A minibinder for a Synechococcus DUF6439 family protein

The starting design was an 88-residue helical minibinder that laid its second helix across a DUF6439 family protein from an unclassified Synechococcus.

Target sequence: MSTLQQWPEASRASAESLHRLLTIDNRNWHAQKSQPQRRGAEQLAAALVQLLDPSNPPNAPLSTQQRQDAIALLESALGWLRGELKDPGCPSHGH

Starting binder sequence: QSEEKFTYSDAIEMLDEIEKAIEESKDPHLQRDLADAQFQKMFRKAGSKELKEVIITLYAEYDENYSENILSIISKFKKFVKKKLKKQ

Here is the predicted structure of the unmutated complex.
Amino acid sequence: MSTLQQWPEASRASAESLHRLLTIDNRNWHAQKSQPQRRGAEQLAAALVQLLDPSNPPNAPLSTQQRQDAIALLESALGWLRGELKDPGCPSHGH
Amino acid sequence: QSEEKFTYSDAIEMLDEIEKAIEESKDPHLQRDLADAQFQKMFRKAGSKELKEVIITLYAEYDENYSENILSIISKFKKFVKKKLKKQ
Repeated sequence: MSTLQQWPEASRASAESLHRLLTIDNRNWHAQKSQPQRRGAEQLAAALVQLLDPSNPPNAPLSTQQRQDAIALLESALGWLRGELKDPGCPSHGH
Repeated sequence: QSEEKFTYSDAIEMLDEIEKAIEESKDPHLQRDLADAQFQKMFRKAGSKELKEVIITLYAEYDENYSENILSIISKFKKFVKKKLKKQ
């Protein structure tokens, strides 16, 4: 029997709270947007929010949009943490 | 011909995917992160220096206009990319 399961109820709410805490305030955006660890941490939390979405059960048999979004966010976070992504205002780095 | 793996037509499809993902979220900060992740993905997939430079330019405009009207910015990008398709 293949019954879809649920994530623990509070898990997504906790991830959403963490993501909100890590989000760069608009007043600080320009000063902080190019800090790799900050961007990586924010996007890790965002990926967790997408992964824990009720539309993406833990035993889902097929890929969901939420899982695909989580993967894209994880790839972006990894790019920040590896130093592969830079502030767009400085175009020459790595290109 | 040997340089281009990801085309302007592929970029239109990816921008449509960004719109779809954004429309499923109500949180503008999550929408910003999703769009940023997809622009990075387009940059990685771009097969030519020309396309990479176009993507960087559009991302810089998006980043400069980090307002909550992200769907409008994406629409601008789609229009620009479609114009490039008609000329090339």

Along that helix, binder Arg32 hydrogen-bonded to the backbone of target Ile24, Asp33 to target His19, and Gln40 to target Ser76. Binder Leu30, Leu34 and Ala37 covered a patch around target Ala46 and Leu73, while binder Asp36 and Arg44 paired with target Arg39 and Glu75. To one side, binder Asp63 and Tyr66 met target Trp29. All structures and substitution effects here were computed predictions rather than measurements. Each round began from the best design so far, the parent sequence.

In the first round, the Asp33Glu, Asp63Glu and Tyr66Gln variant was predicted to perform far worse than its parent. No reliable binding pose emerged. Lengthening two interfacial acids while removing an aromatic ring from target Trp29 left the blame impossible to assign.

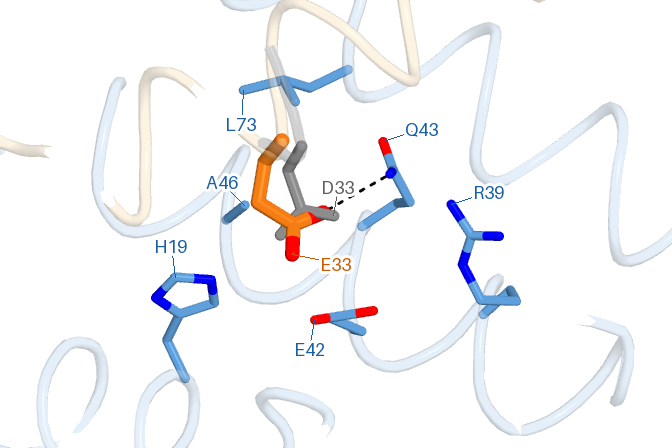
Asp33Glu near target His19 and Glu42, with the old side chain gray, the new one orange and target residues blue. These views use one predicted model apiece and draw its polar contacts as dashes; the text goes by what most predictions agree on, which may be fewer bonds.

Bearing Gln40Asn, the binder was expected to bind about as strongly. The shorter amide still reached target Ser76 and Leu85, suggesting some latitude in length, but it was not adopted.

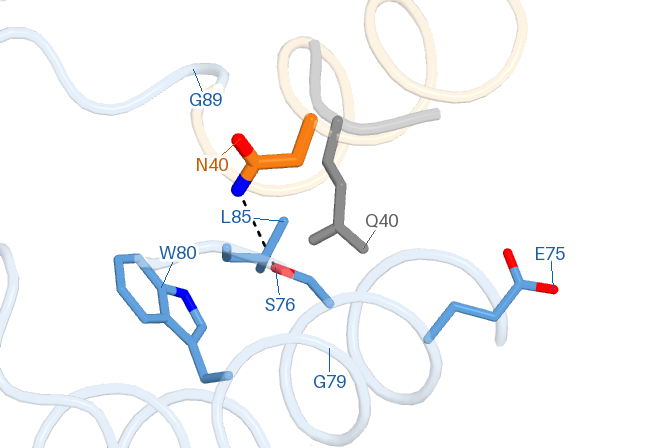
Gln40Asn beside target Ser76 and Leu85.

Judged against the parent, Asp36Glu made no real difference to predicted binding and was set aside. Glutamate lost the hydrogen bond to target Gln43 but kept the salt bridge to Arg39.

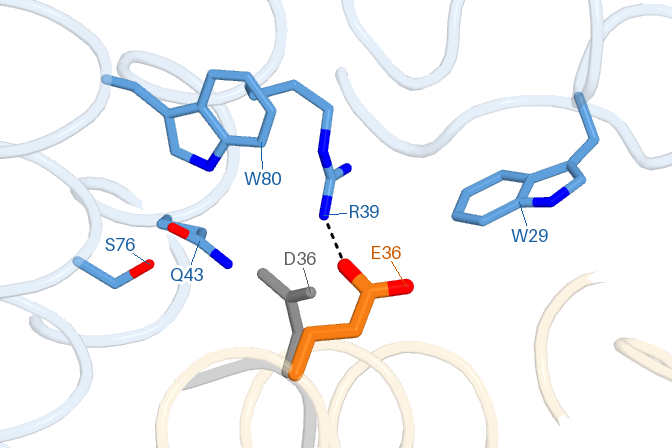
Asp36Glu beside target Arg39 and Gln43.

Arg32Leu was a predicted setback. Arginine had bonded to the backbone of target Ile24 and rested against Trp29; leucine, shorter and without a side-chain donor, held neither. Binder Tyr66 also lost its bond to target Asn26.

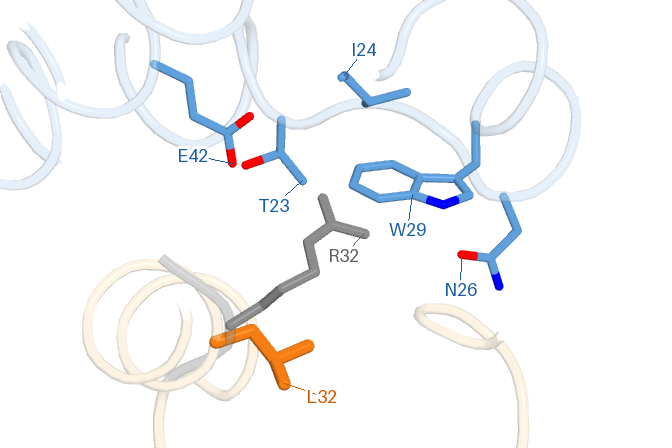
Arg32Leu near target Ile24 and Trp29.

Lys5Glu, Glu24Lys and Asp33Thr together reduced predicted affinity. The first two made little or no contact. Threonine hydrogen-bonded to target His19 and Glu42, but neighboring binder Arg32 let go of target Ile24 and Trp29, a plausible source of the loss.

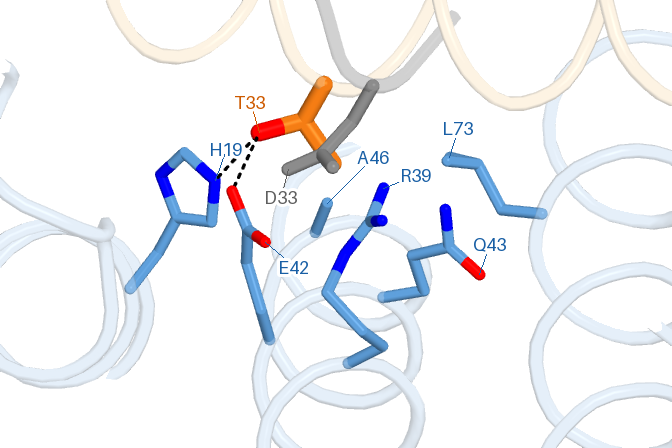
Asp33Thr among target His19, Glu42 and Ala46.

The Leu34Met variant performed worse than the parent in prediction. Methionine kept leucine's packing against target Asp69 and Leu73 and added Gln50, so the contacts did not explain the decline.

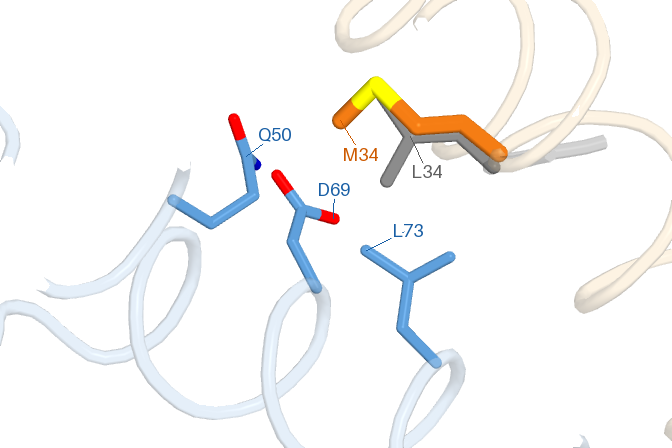
Leu34Met with target Gln50, Asp69 and Leu73.

With Arg32Glu, the binder was expected to bind less strongly. The position lost its hold on target Ile24 and Trp29, probably because a carboxylate cannot donate a hydrogen bond to a backbone carbonyl.

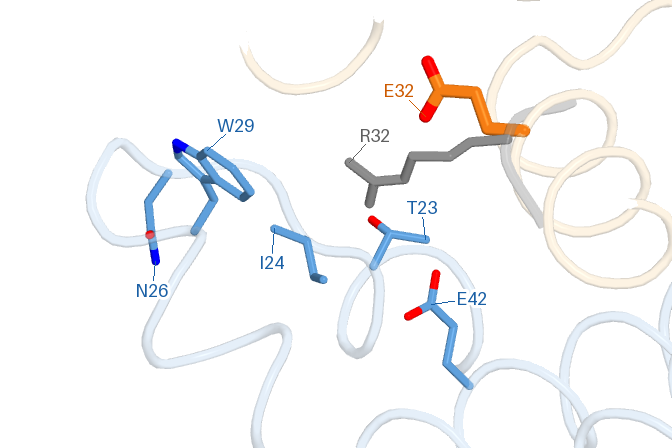
Arg32Glu near target Ile24, Trp29 and Glu42.

Relative to the parent, Arg32Asp diminished predicted binding. Aspartate made no lasting contact, and binder Tyr66 lost its bond to target Asn26. Nearby target Glu42 might have repelled either acid, but neutral leucine had also suffered, pointing to arginine's reach and donor groups as the common loss.

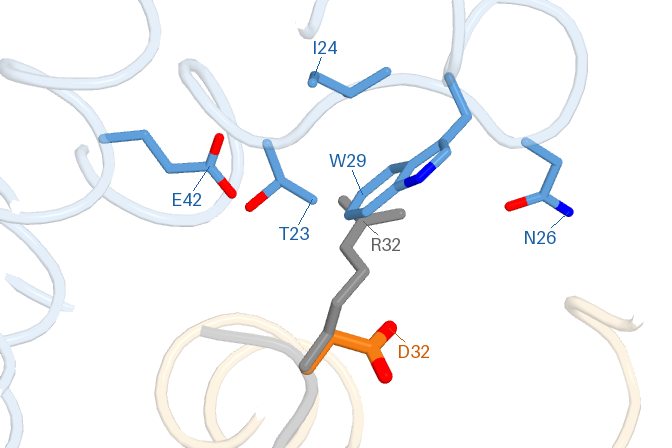
Arg32Asp near target Ile24, Asn26 and Glu42.

Glu24Tyr, Ala37Phe and Ala60Ile amounted to a large predicted setback, leaving no dependable pose. Of the original residues, only binder Ala37 had sat firmly against the target, at Ala72 and Leu73. A phenyl ring may not have fitted there, though it was never tried alone.

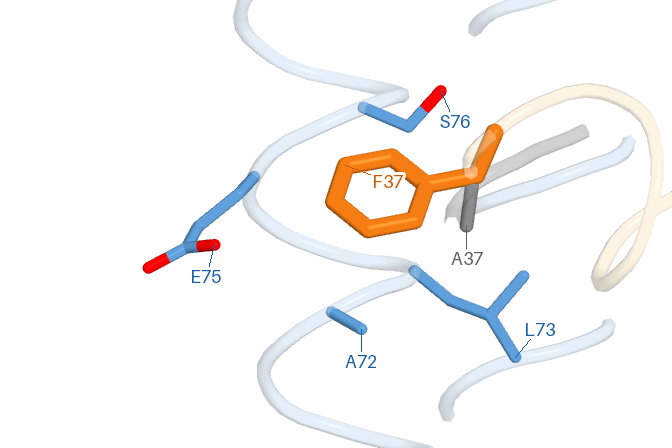
Ala37Phe facing target Ala72 and Leu73.

Leu34Gln, Ala37Ile and Asp63Thr sharply reduced predicted affinity, and the binder could not be placed with confidence. Added polarity or branched bulk against target Leu73 could have been responsible, as could removing the charge that paired with target Lys33.

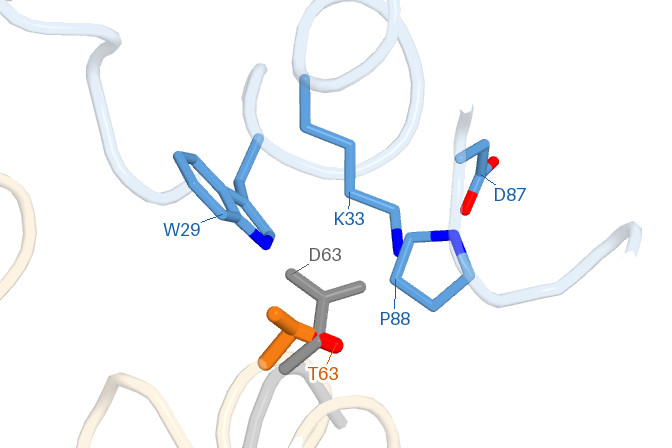
Asp63Thr overlaid on the parent pose, near target Trp29 and Lys33.

The Glu17Arg, Asp36Ala and Tyr66Pro variant was predicted to outperform the parent, and replaced it. On the binder's first helix, Glu17 had only grazed target Gln65; arginine hydrogen-bonded to it and formed a salt bridge with target Asp69. Binder Gln38 also engaged that aspartate, and binder Leu30 reached target Val49. Meanwhile, Ala36 gave up the salt bridge to target Arg39, which binder Asp63 took over, and Pro66 retained only packing against target Trp29. The new charge pair at position 17 was an attractive explanation, but no variant isolated it.

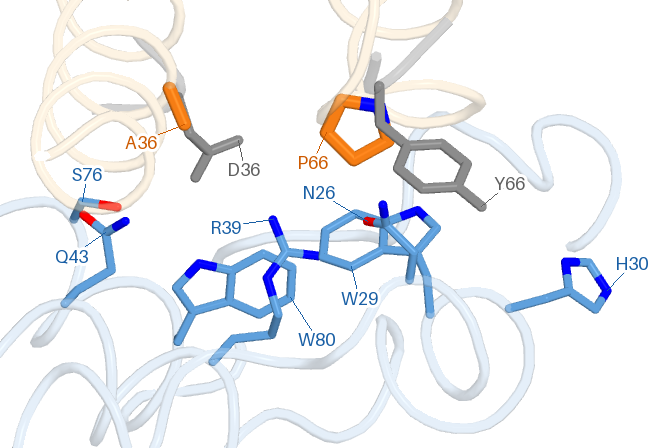
Tyr66Pro and Asp36Ala with target Trp29, Arg39 and Gln43.

Carrying Leu34Asn, Ala36Thr and Asp63Gln, the binder was expected to bind more strongly, and became the parent sequence. Asn34 exchanged packing on target Asp69 and Leu73 for a hydrogen bond to target Gln50, while Thr36 only brushed target Arg39 and Gln43. Gln63 lost the salt bridge but settled against target Trp29, as did binder Arg32 once more. The three contributions could not be separated in this round.

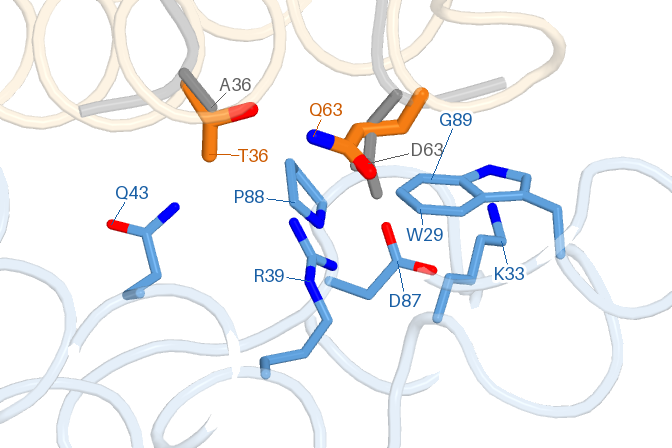
Asp63Gln and Ala36Thr with target Trp29, Arg39 and Gln43.

Compared with this parent, Asp33Tyr, Phe43Leu and Pro66Met greatly diminished predicted binding, and no credible pose remained. Binder Phe43 had made no stable contact, and Pro66 had leaned on target Trp29. Crowding a tyrosine among target His19, Glu42 and Ala46 seemed the likeliest cause, though unproven.

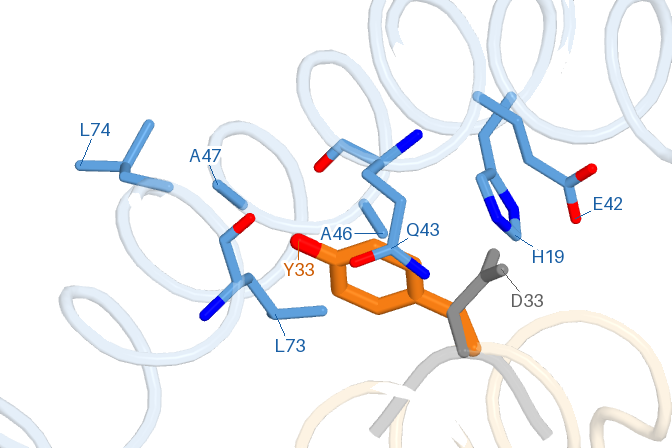
Asp33Tyr overlaid on the parent pose, among target His19, Glu42 and Ala46.

Arg32Lys, Ala60Trp and Gln63Tyr brought a large computed setback. Tryptophan spread over the target loop from Asp87 to Pro91, which alanine had scarcely reached. Yet Lys32 kept none of arginine's contacts with target Ile24, Trp29 and Glu42, and Tyr63 lost a backbone hydrogen bond to target Trp29. Binder Gln40, Glu64 and Pro66 shed contacts too. The added surface apparently could not compensate, and may itself have displaced its neighbors.

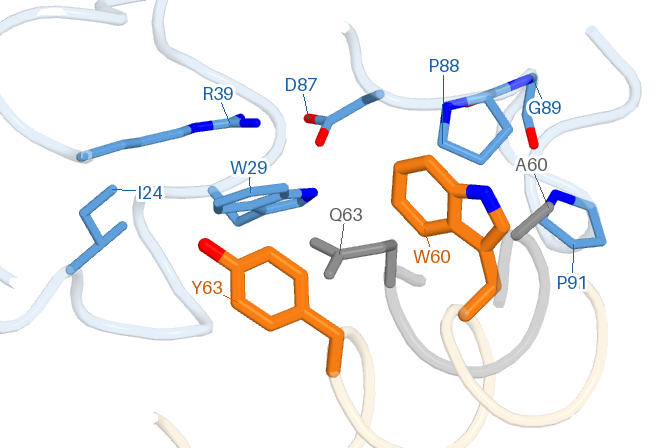
Ala60Trp and Gln63Tyr with target Trp29, Asp87 and Pro88.

Ser9Ala was essentially neutral for predicted affinity and was not kept. Neither side chain engaged the target from this spot on the first helix, and a new hydrogen bond between binder Gln63 and target Arg39 brought no evident benefit.

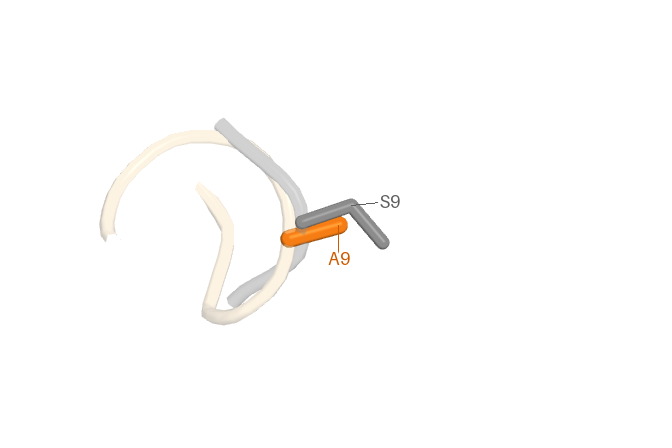
Ser9Ala, with no target residue near enough to draw.

The Ser67Gly variant was predicted to fare worse than the parent. Both residues merely skimmed target Asn26, so direct contacts offered little explanation; glycine may have loosened the binder's fourth helix.

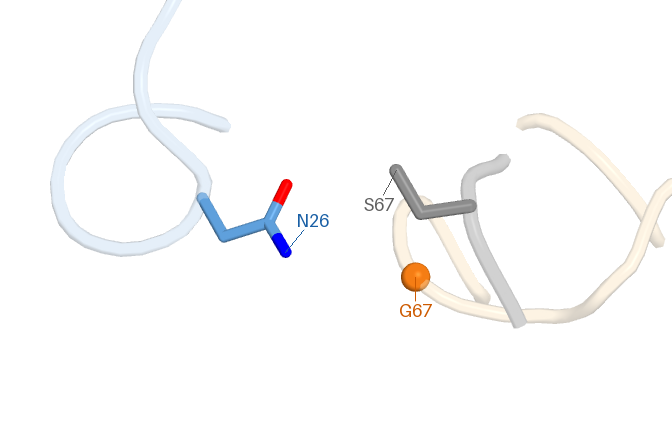
Ser67Gly near target Asn26.

With Asp33Thr alone, the binder was expected to bind far less strongly, and its pose became uncertain. Aspartate had hydrogen-bonded to target His19 and Gln43. Its closeness to the like-charged target Glu42 looked unfavorable, but a neutral, branched side chain apparently suited the site much less.

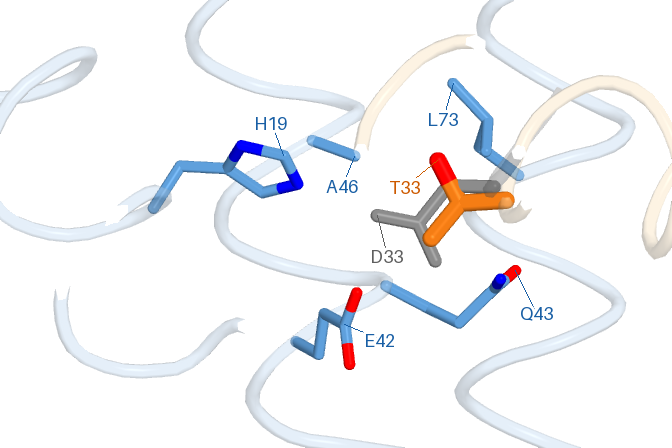
Asp33Thr overlaid on the parent pose, near target His19, Glu42 and Gln43.

Set against the parent, Asp33Thr, Asn34Ile and Glu64Ser weakened predicted binding. Thr33 bonded to target His19 and Glu42, Ile34 traded a hydrogen bond for packing on target Gln50, Asp69 and Leu73, and Ser64 lost glutamate's contacts with target His30 and Lys33. As in the fifth round, binder Arg32 released target Ile24, suggesting that threonine disturbed its neighbor.

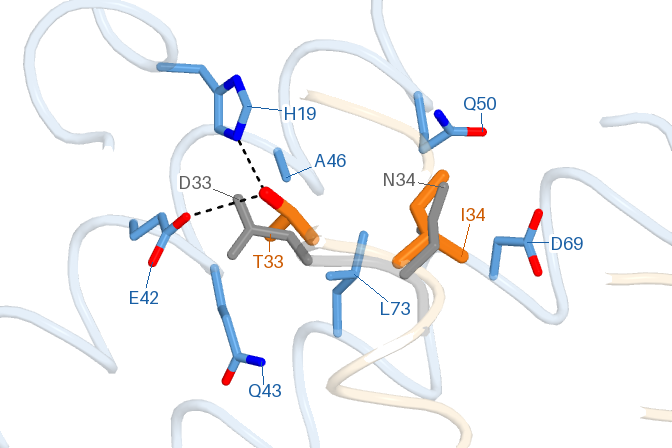
Asp33Thr and Asn34Ile with target His19, Glu42, Gln50 and Leu73.

Gln63Asp was a predicted improvement and was kept. The restored aspartate gave up packing on target Trp29 but retained the backbone hydrogen bond, regained the salt bridge to target Arg39 and lay against target Pro88. Those gains presumably outweighed repulsion from target Asp87. By inference, the twelfth round had benefited from Leu34Asn, Ala36Thr or both, rather than from Asp63Gln.

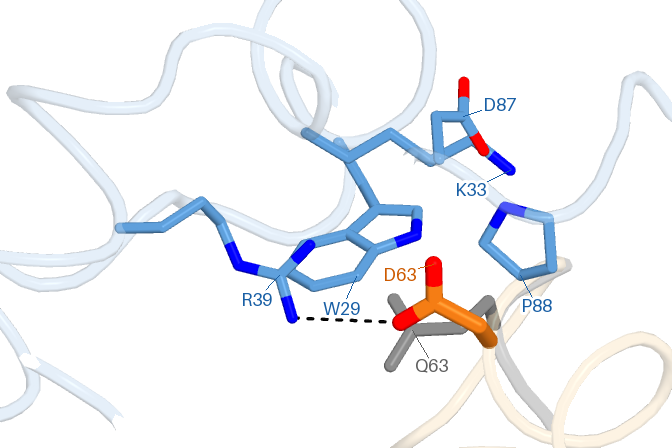
Gln63Asp with target Trp29, Arg39, Asp87 and Pro88.

That variant was the best overall, with a confidently modelled interface and far better predicted binding than the start. It differed from the start by Glu17Arg, Leu34Asn, Asp36Thr and Tyr66Pro.

Final binder sequence: QSEEKFTYSDAIEMLDRIEKAIEESKDPHLQRDNATAQFQKMFRKAGSKELKEVIITLYAEYDENPSENILSIISKFKKFVKKKLKKQ

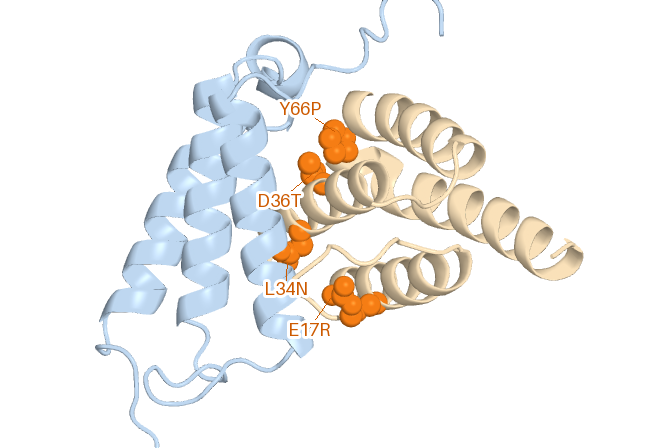
The final complex, with the target pale blue, the binder pale orange and side chains that differ from the start as orange spheres.

For this target, the predictions favored an interface carried by the binder's second helix, most clearly an arginine at 32 reaching target Ile24, Trp29 and Glu42, and an aspartate at 33 bonded to target His19. Binder Leu30 and a small Ala37 supplied nonpolar packing, either amide at 40 served target Ser76, and binder Arg44, never varied, paired with target Glu75. On the flanks, the predictions favored complementary charges: aspartate at 63 for target Arg39 and, less certainly, arginine at 17 for target Asp69. Binder position 36 did not need an acid, nor 66 an aromatic ring, and 34 accepted a small polar residue, at least in combination. The predictions argued against replacing binder Arg32 or Asp33, against methionine at 34 or glycine at 67, and, from combined substitutions only, against bulk at 37 or 60.